The target is a helix-turn-helix, Psq domain protein from Candidatus Erwinia dacicola, and the sequence used may represent just one domain. Its site is a largely hydrophobic patch of helices and loops, bordered by polar and charged residues.

Target sequence: MEKKMEYRKENKFAFDEVRKESFIRRLKSVIGERSIRAAAKEWGLSFSTLNNYITRGTEPSFVAMQAIAFAEGISLDWLAFGTDDSNMNHPNEGP

Starting design, an 82-residue minibinder: PSDMEELEEELVVMLEFMESGKLSDKLVDYQISYLKSKIKKKYKEKSIKKLKDFIKEVKSKGYSKHPLVIKLIKLIEKLENQ

Predicted complex (target, then binder):
């Protein structure tokens, strides 16, 4: 049992379909009404990088997440992990 | 060149977070998982060299026992045994 839990723990941070969908949802909410091009420019990201996060669910780099979190004044941990609760509508967190 | 430059940027940011006390255990685990998924077989040897050089730098700054170092060493061992 514990060995099985360790395998699951190691895979818990994998960028699977559930984490992709949750991340895309959070990222869209952070972009808000801005175009992808405008948000990318503000964050120092290329359009293609940000567009791939939104449209293809590309796994975000730490560098990209830090740039977004810093520019938006939000928690990097929230952006990266959000919450896994069924409680939605968590308030935005500042840094 | 772009894949190796991206790796270097990731390592630089990780060091900055570690030095400021902001590199949580969850962020370390995320980054190890990210690096596992991004290190291509064709760049394995170059990536190992970059990781070893980074570990030397981190140790020289006094962080030899940080969880990031321990987990990076394990990642290198896995890469070397492929």

The binder faces the site mainly with its first two helices, which cover the target's Phe62, Met65, Leu76 and Phe81. Each step mutates the working design, the best so far, and is compared with it. All structures and binding effects here are computed, and however plausible, none has been measured.

The first step, K65D, reverses the charge of a binder loop residue with no steady target contact. Predicted affinity is essentially unchanged, and the starting design stays. Asp65 is equally detached, and the loss of a hydrogen bond from binder Ser33 to the backbone of target Phe13 has no evident cost.

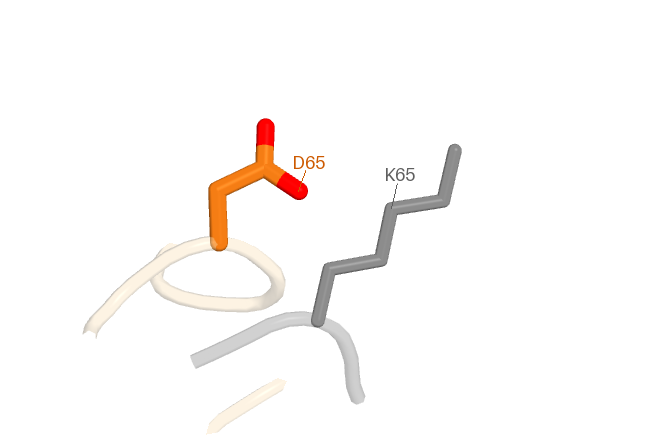
K65D, with no target residue near enough to draw; close-ups show old side chains in gray, new ones in orange and target residues in blue. Dashes in these pictures mark polar contacts in a single prediction; a bond that most other predictions lack is treated as absent in the text.

Next come E9W, M14V and L23K. The binder's Met14 packs against target Phe62, while its Glu9 and Leu23 only graze the target's Val63 and Phe62, respectively. The variant ranks worse and is dropped. It has no reliable modelled pose. A shorter side chain and a new charge beside the Phe62 ring may both disturb packing, but their effects cannot be separated.

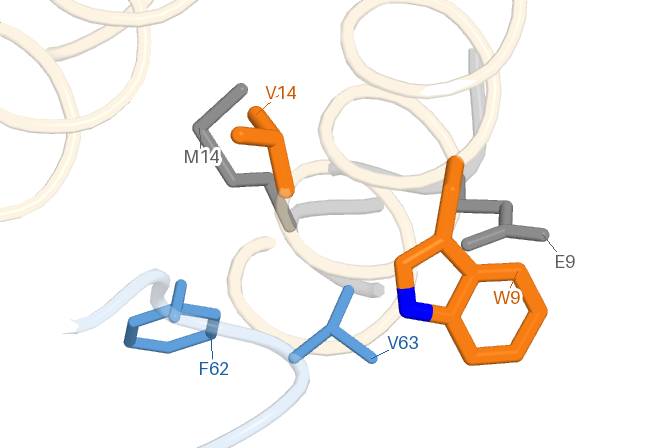
E9W and M14V overlaid on the earlier pose, with target Phe62 and Val63.

K78E alters a lysine in the binder's fourth helix that forms a salt bridge with the target's Glu10. The design ranks about the same, so lysine stays. Glu78 makes no lasting contact, suggesting that the bridge contributes little, as is common for ion pairs exposed to water.

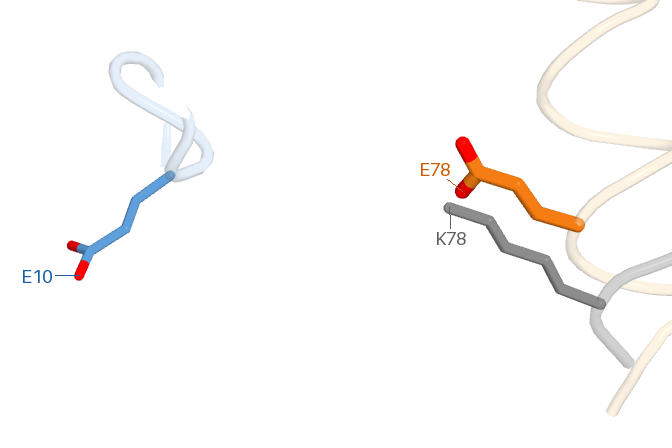
K78E with the target's Glu10.

V13A trims a valine in the first helix that rests on target Phe62 and Val63. Predicted affinity rises, and this becomes the working design. Ala13 touches only Phe62, and binder Ser33 stops packing against target Phe13. The gain may arise because alanine suits a helix better than β-branched valine, or lets it settle more comfortably on the target.

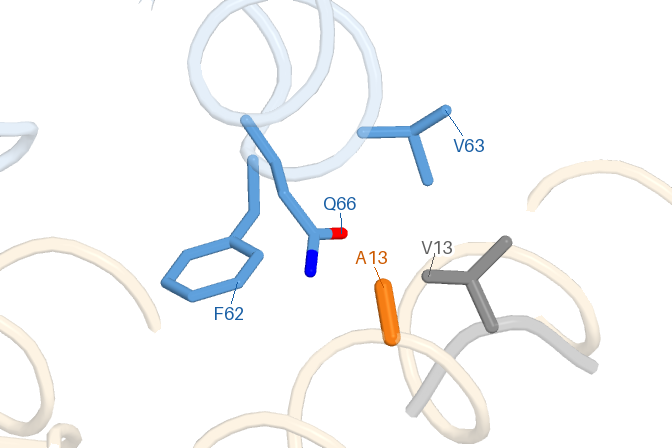
V13A with target Phe62, Val63 and Gln66.

The following step combines E10K, K26V and Y30W. Binder Glu10 lies against target Ser61, Phe62 and Val63, hydrogen-bonding to the serine and to the backbone of the other two. Binder Lys26 packs on target Phe13 and Phe81 and bonds to Thr83. Binder Tyr30 contacts target Arg19, Met65 and Phe81 and bonds to the Pro60 backbone. Predicted affinity falls sharply, and the variant is discarded. No pose is modelled with confidence. Lysine cannot accept hydrogen bonds as glutamate does, though the other mutations may also contribute.

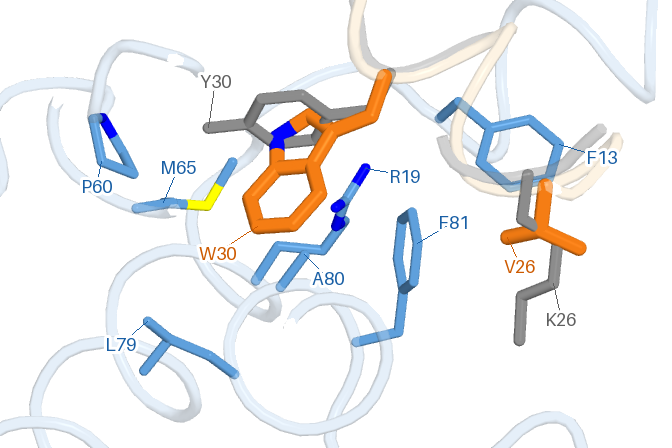
Y30W and K26V overlaid on the earlier pose, with target residues including Phe13, Met65 and Phe81.

E9N, E10R and L23V change the same hydrogen-bonding glutamate, its neighbour at the edge of target Val63, and a loop leucine now resting on target Phe62. This variant is expected to be a much weaker binder and is set aside. Its placement is uncertain. A plausible cause is that arginine, like lysine, cannot pair with the backbone NH groups that Glu10 appears to cap.

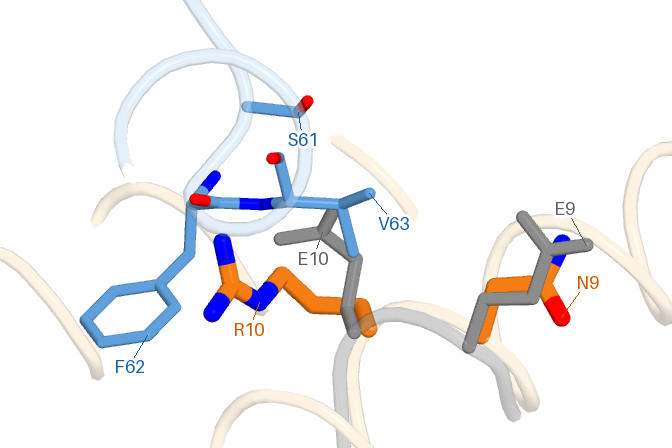
E10R and E9N overlaid on the earlier pose, with target Ser61, Phe62 and Val63.

S24Y, K26S and S33W are then applied together. Binder Ser24 hydrogen-bonds to target Asp77, Lys26 reaches the target's Phe13, Phe81 and Thr83, and Ser33 skims target residues 13 to 15. The combination ranks far worse and is not kept. No dependable pose emerges, perhaps because large rings do not fit where the small serines sat.

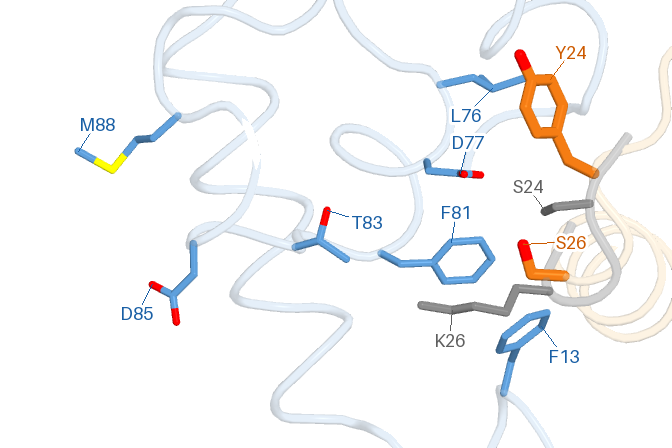
K26S and S24Y with target residues including Asp77, Phe81 and Thr83.

E9Y, K22V and K26L replace three charged binder residues. Glu9 and Lys22 merely brush the target's Val63 and Asp77, respectively, while Lys26 has the contacts just described. The mutations are expected to hurt considerably and are abandoned. The complex is too uncertain to interpret, and the earlier contacts single out no cause.

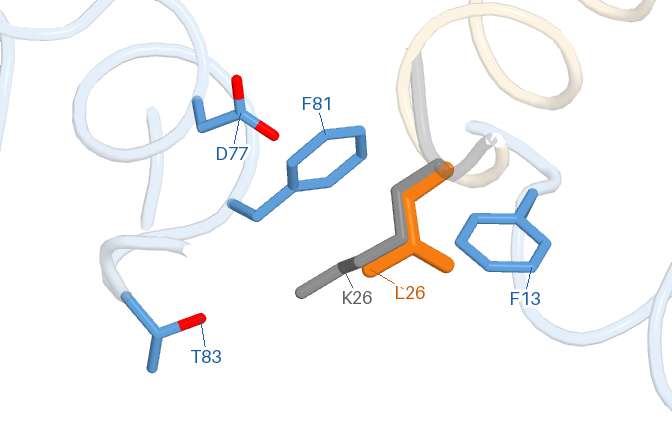
K26L overlaid on the earlier pose, with target Phe13, Asp77, Phe81 and Thr83.

K26S returns with I32V and K36R, two positions in the second helix that currently lack steady target contacts. Predicted affinity holds level, leaving the working design in place. Ser26 still packs on target Phe13 and Phe81 but makes no bond to Thr83, and Val32 and Arg36 remain uninvolved. The lysine's hydrogen bond therefore seems dispensable, which shifts suspicion for the earlier loss with K26S toward S24Y and S33W.

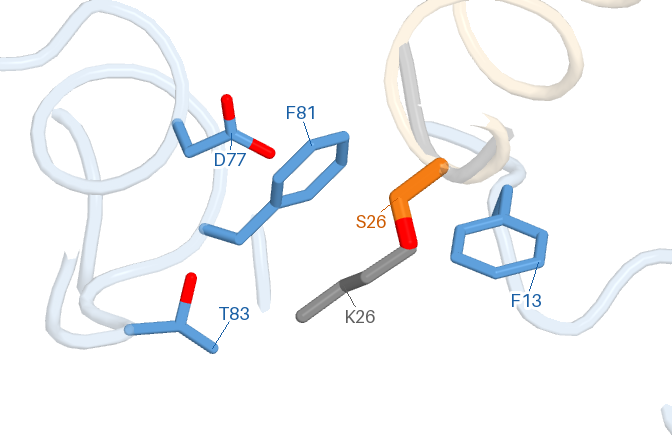
K26S with target Phe13, Asp77, Phe81 and Thr83.

S24A removes only the hydroxyl through which the binder's loop bonds to target Asp77. Predicted affinity falls steeply, so serine is retained. The variant has no trustworthy pose. Because the mutation stands alone, it implicates the hydroxyl directly, which probably anchors the loop to the carboxylate and may also steady the start of the second helix.

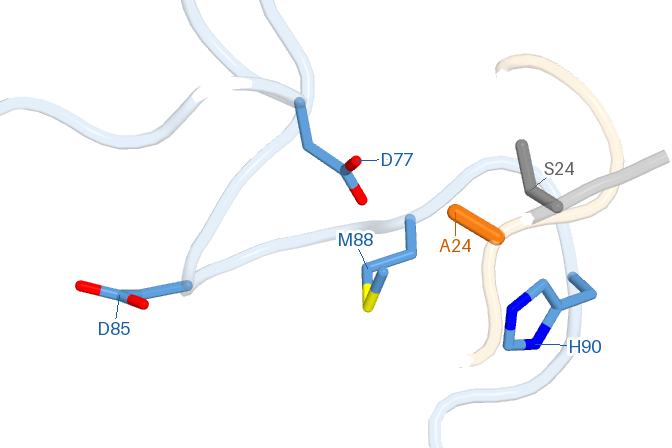
S24A with target Asp77, Asp85, Met88 and His90.

Q31L puts a hydrophobic side chain in place of a binder glutamine lying against target Phe62. It is expected neither to help nor to hurt and is not adopted. Leu31 packs on the same ring, while binder Leu23 loses touch with it and binder Glu10 loses its bond to target Ser61. Small gains elsewhere may offset these losses.

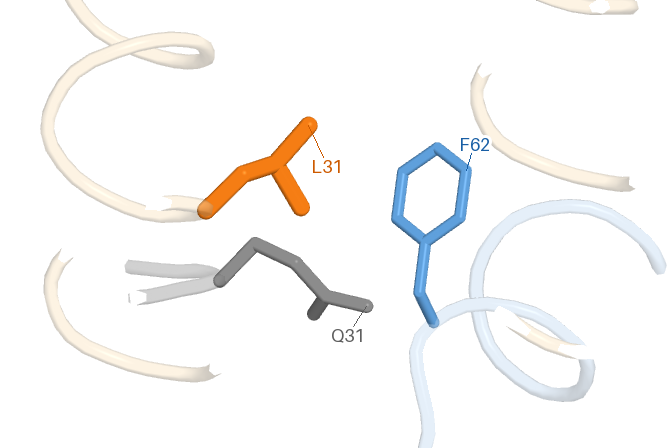
Q31L with target Phe62.

Y30M is tried with K65D and I73E. Of the three binder residues, only Tyr30 engages the target, through Arg19, Met65, Phe81 and the Pro60 backbone. The variant is expected to be a stronger binder, and all three mutations are carried forward. Met30 gives up the backbone hydrogen bond and packs on target Met65, Ala80 and Phe81, while Asp65 and Glu73 make no steady contact. Flexible methionine may fit this hydrophobic recess better than a rigid ring. K65D was neutral earlier, but the credit cannot be divided between Y30M and I73E.

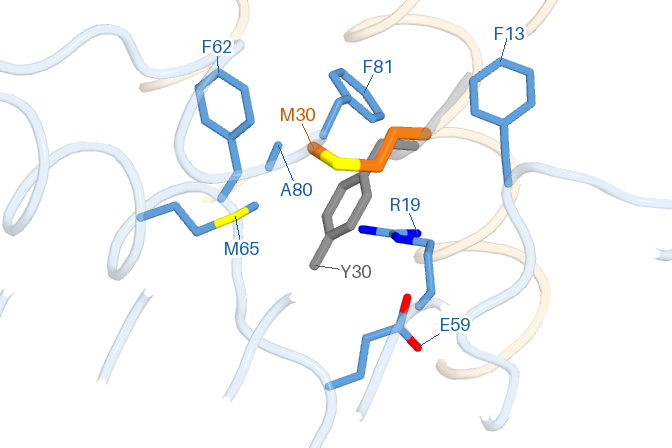
Y30M with target residues including Met65, Ala80 and Phe81.

K46E reverses a charge in the binder's third helix, where the lysine has no persistent target contact. The ranking barely moves, and the mutation is left out. Glu46 also makes no contact, which probably explains the indifference.

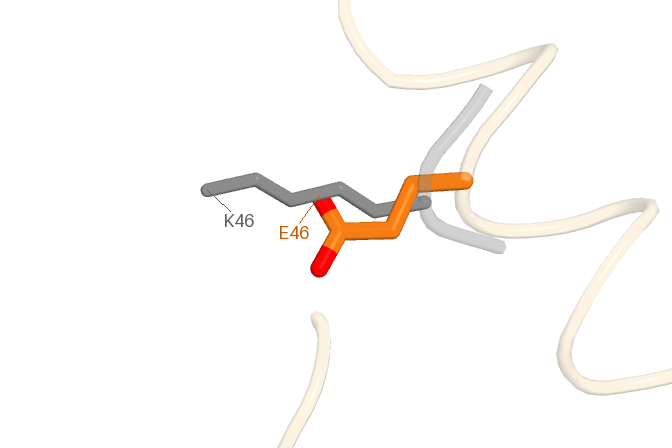
K46E, with no target residue close enough to draw.

M14L, L27I and M30K alter three hydrophobic contacts. Binder Met14 sits on target Phe62, Leu27 on the target's Leu76, Asp77 and Phe81, and Met30 on its Met65, Ala80 and Phe81. A large fall in predicted affinity rules the variant out. No well-defined pose remains. Burying a lysine is likely to be costly, and the altered shapes at positions 14 and 27 may add to the penalty.

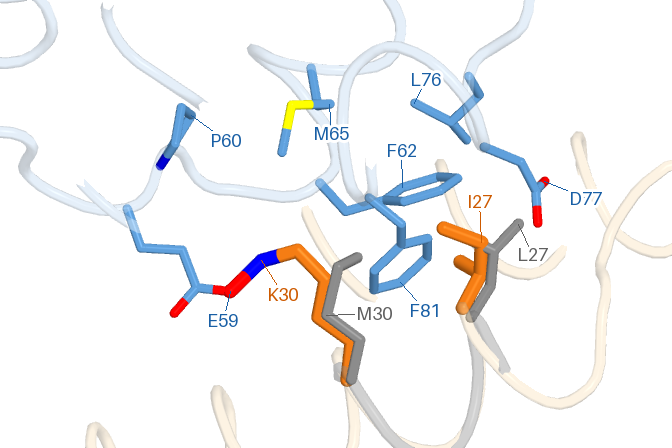
M30K and L27I with target residues including Met65, Leu76 and Phe81.

L27V and M30H revisit the two binder residues flanking target Phe81, alongside K44L, which changes a lysine with no steady target contact. The result ranks much worse and is rejected. Its binding mode is unresolved. Valine may leave a gap and histidine may be too polar for the recess, although neither is tested alone.

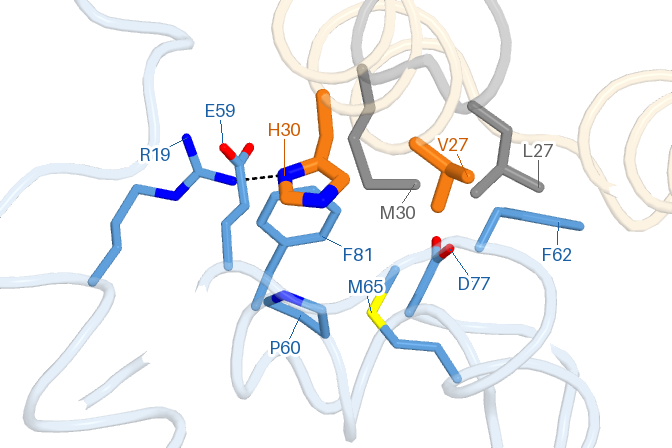
M30H and L27V with target residues including Met65, Asp77 and Phe81.

Y43D replaces a binder loop tyrosine that makes no stable contact with the target. The mutation is expected to help and joins the working design. Asp43 makes no such contact either, so the interface does not explain the gain; an effect on the binder's own fold is possible.

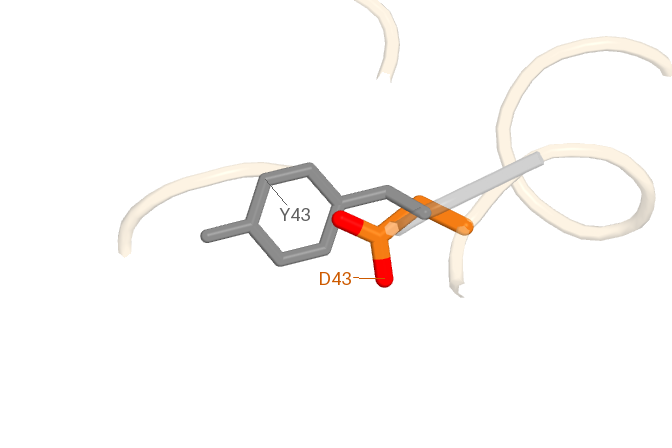
Y43D, with no target residue within drawing range.

E10I, A13Y and F17A all lie in the first helix. Binder Glu10 bonds to the backbone of target Phe62 and Val63, Ala13 touches Phe62, and Phe17 packs on the target's Phe62, Gln66 and Leu76. The variant is expected to be a far weaker binder and is not retained. It cannot be placed with confidence. Lost hydrogen bonds, crowding at position 13 and a cavity at position 17 could each be responsible.

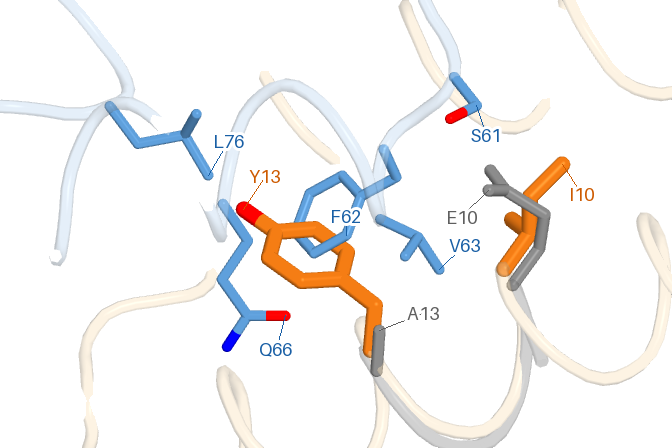
E10I and A13Y overlaid on the earlier pose, with target Ser61, Phe62, Val63, Gln66 and Leu76.

The best design carries V13A, Y30M, Y43D, K65D and I73E. It ranks far better than the start, and its predicted interface is confident.

Final sequence: PSDMEELEEELVAMLEFMESGKLSDKLVDMQISYLKSKIKKKDKEKSIKKLKDFIKEVKSKGYSDHPLVIKLEKLIEKLENQ

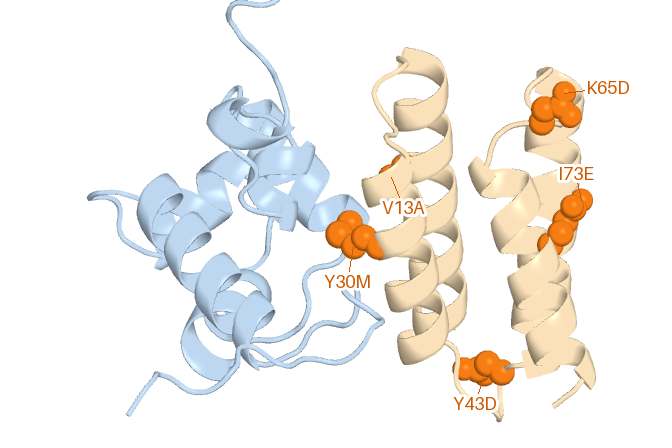
The final complex, with the target in pale blue, the binder in pale orange and side chains that differ from the start as orange spheres.

The predictions favor a binder that encloses target Phe62 with Ala13, Met14, Phe17 and Leu23, with small alanine preferred to valine at position 13. Binder position 31 meets the same ring and accepts glutamine or leucine. The patch around target Phe81 appears to want unbroken hydrophobic packing, supplied by binder Leu27 and Met30.

Two polar anchors accompany this core. Binder Ser24 offers a hydroxyl to target Asp77, the requirement best supported by a single mutation. Binder Glu10 accepts hydrogen bonds from the backbone of target Phe62 and Val63, and every variant replacing it ranks far worse, though always with other mutations present. The predictions argue against removing these anchors and, less directly, against polar side chains at position 30, β-branched ones at 14 and 27, and large rings at 13, 24 or 33. The peripheral salt bridge from binder Lys78 appears optional.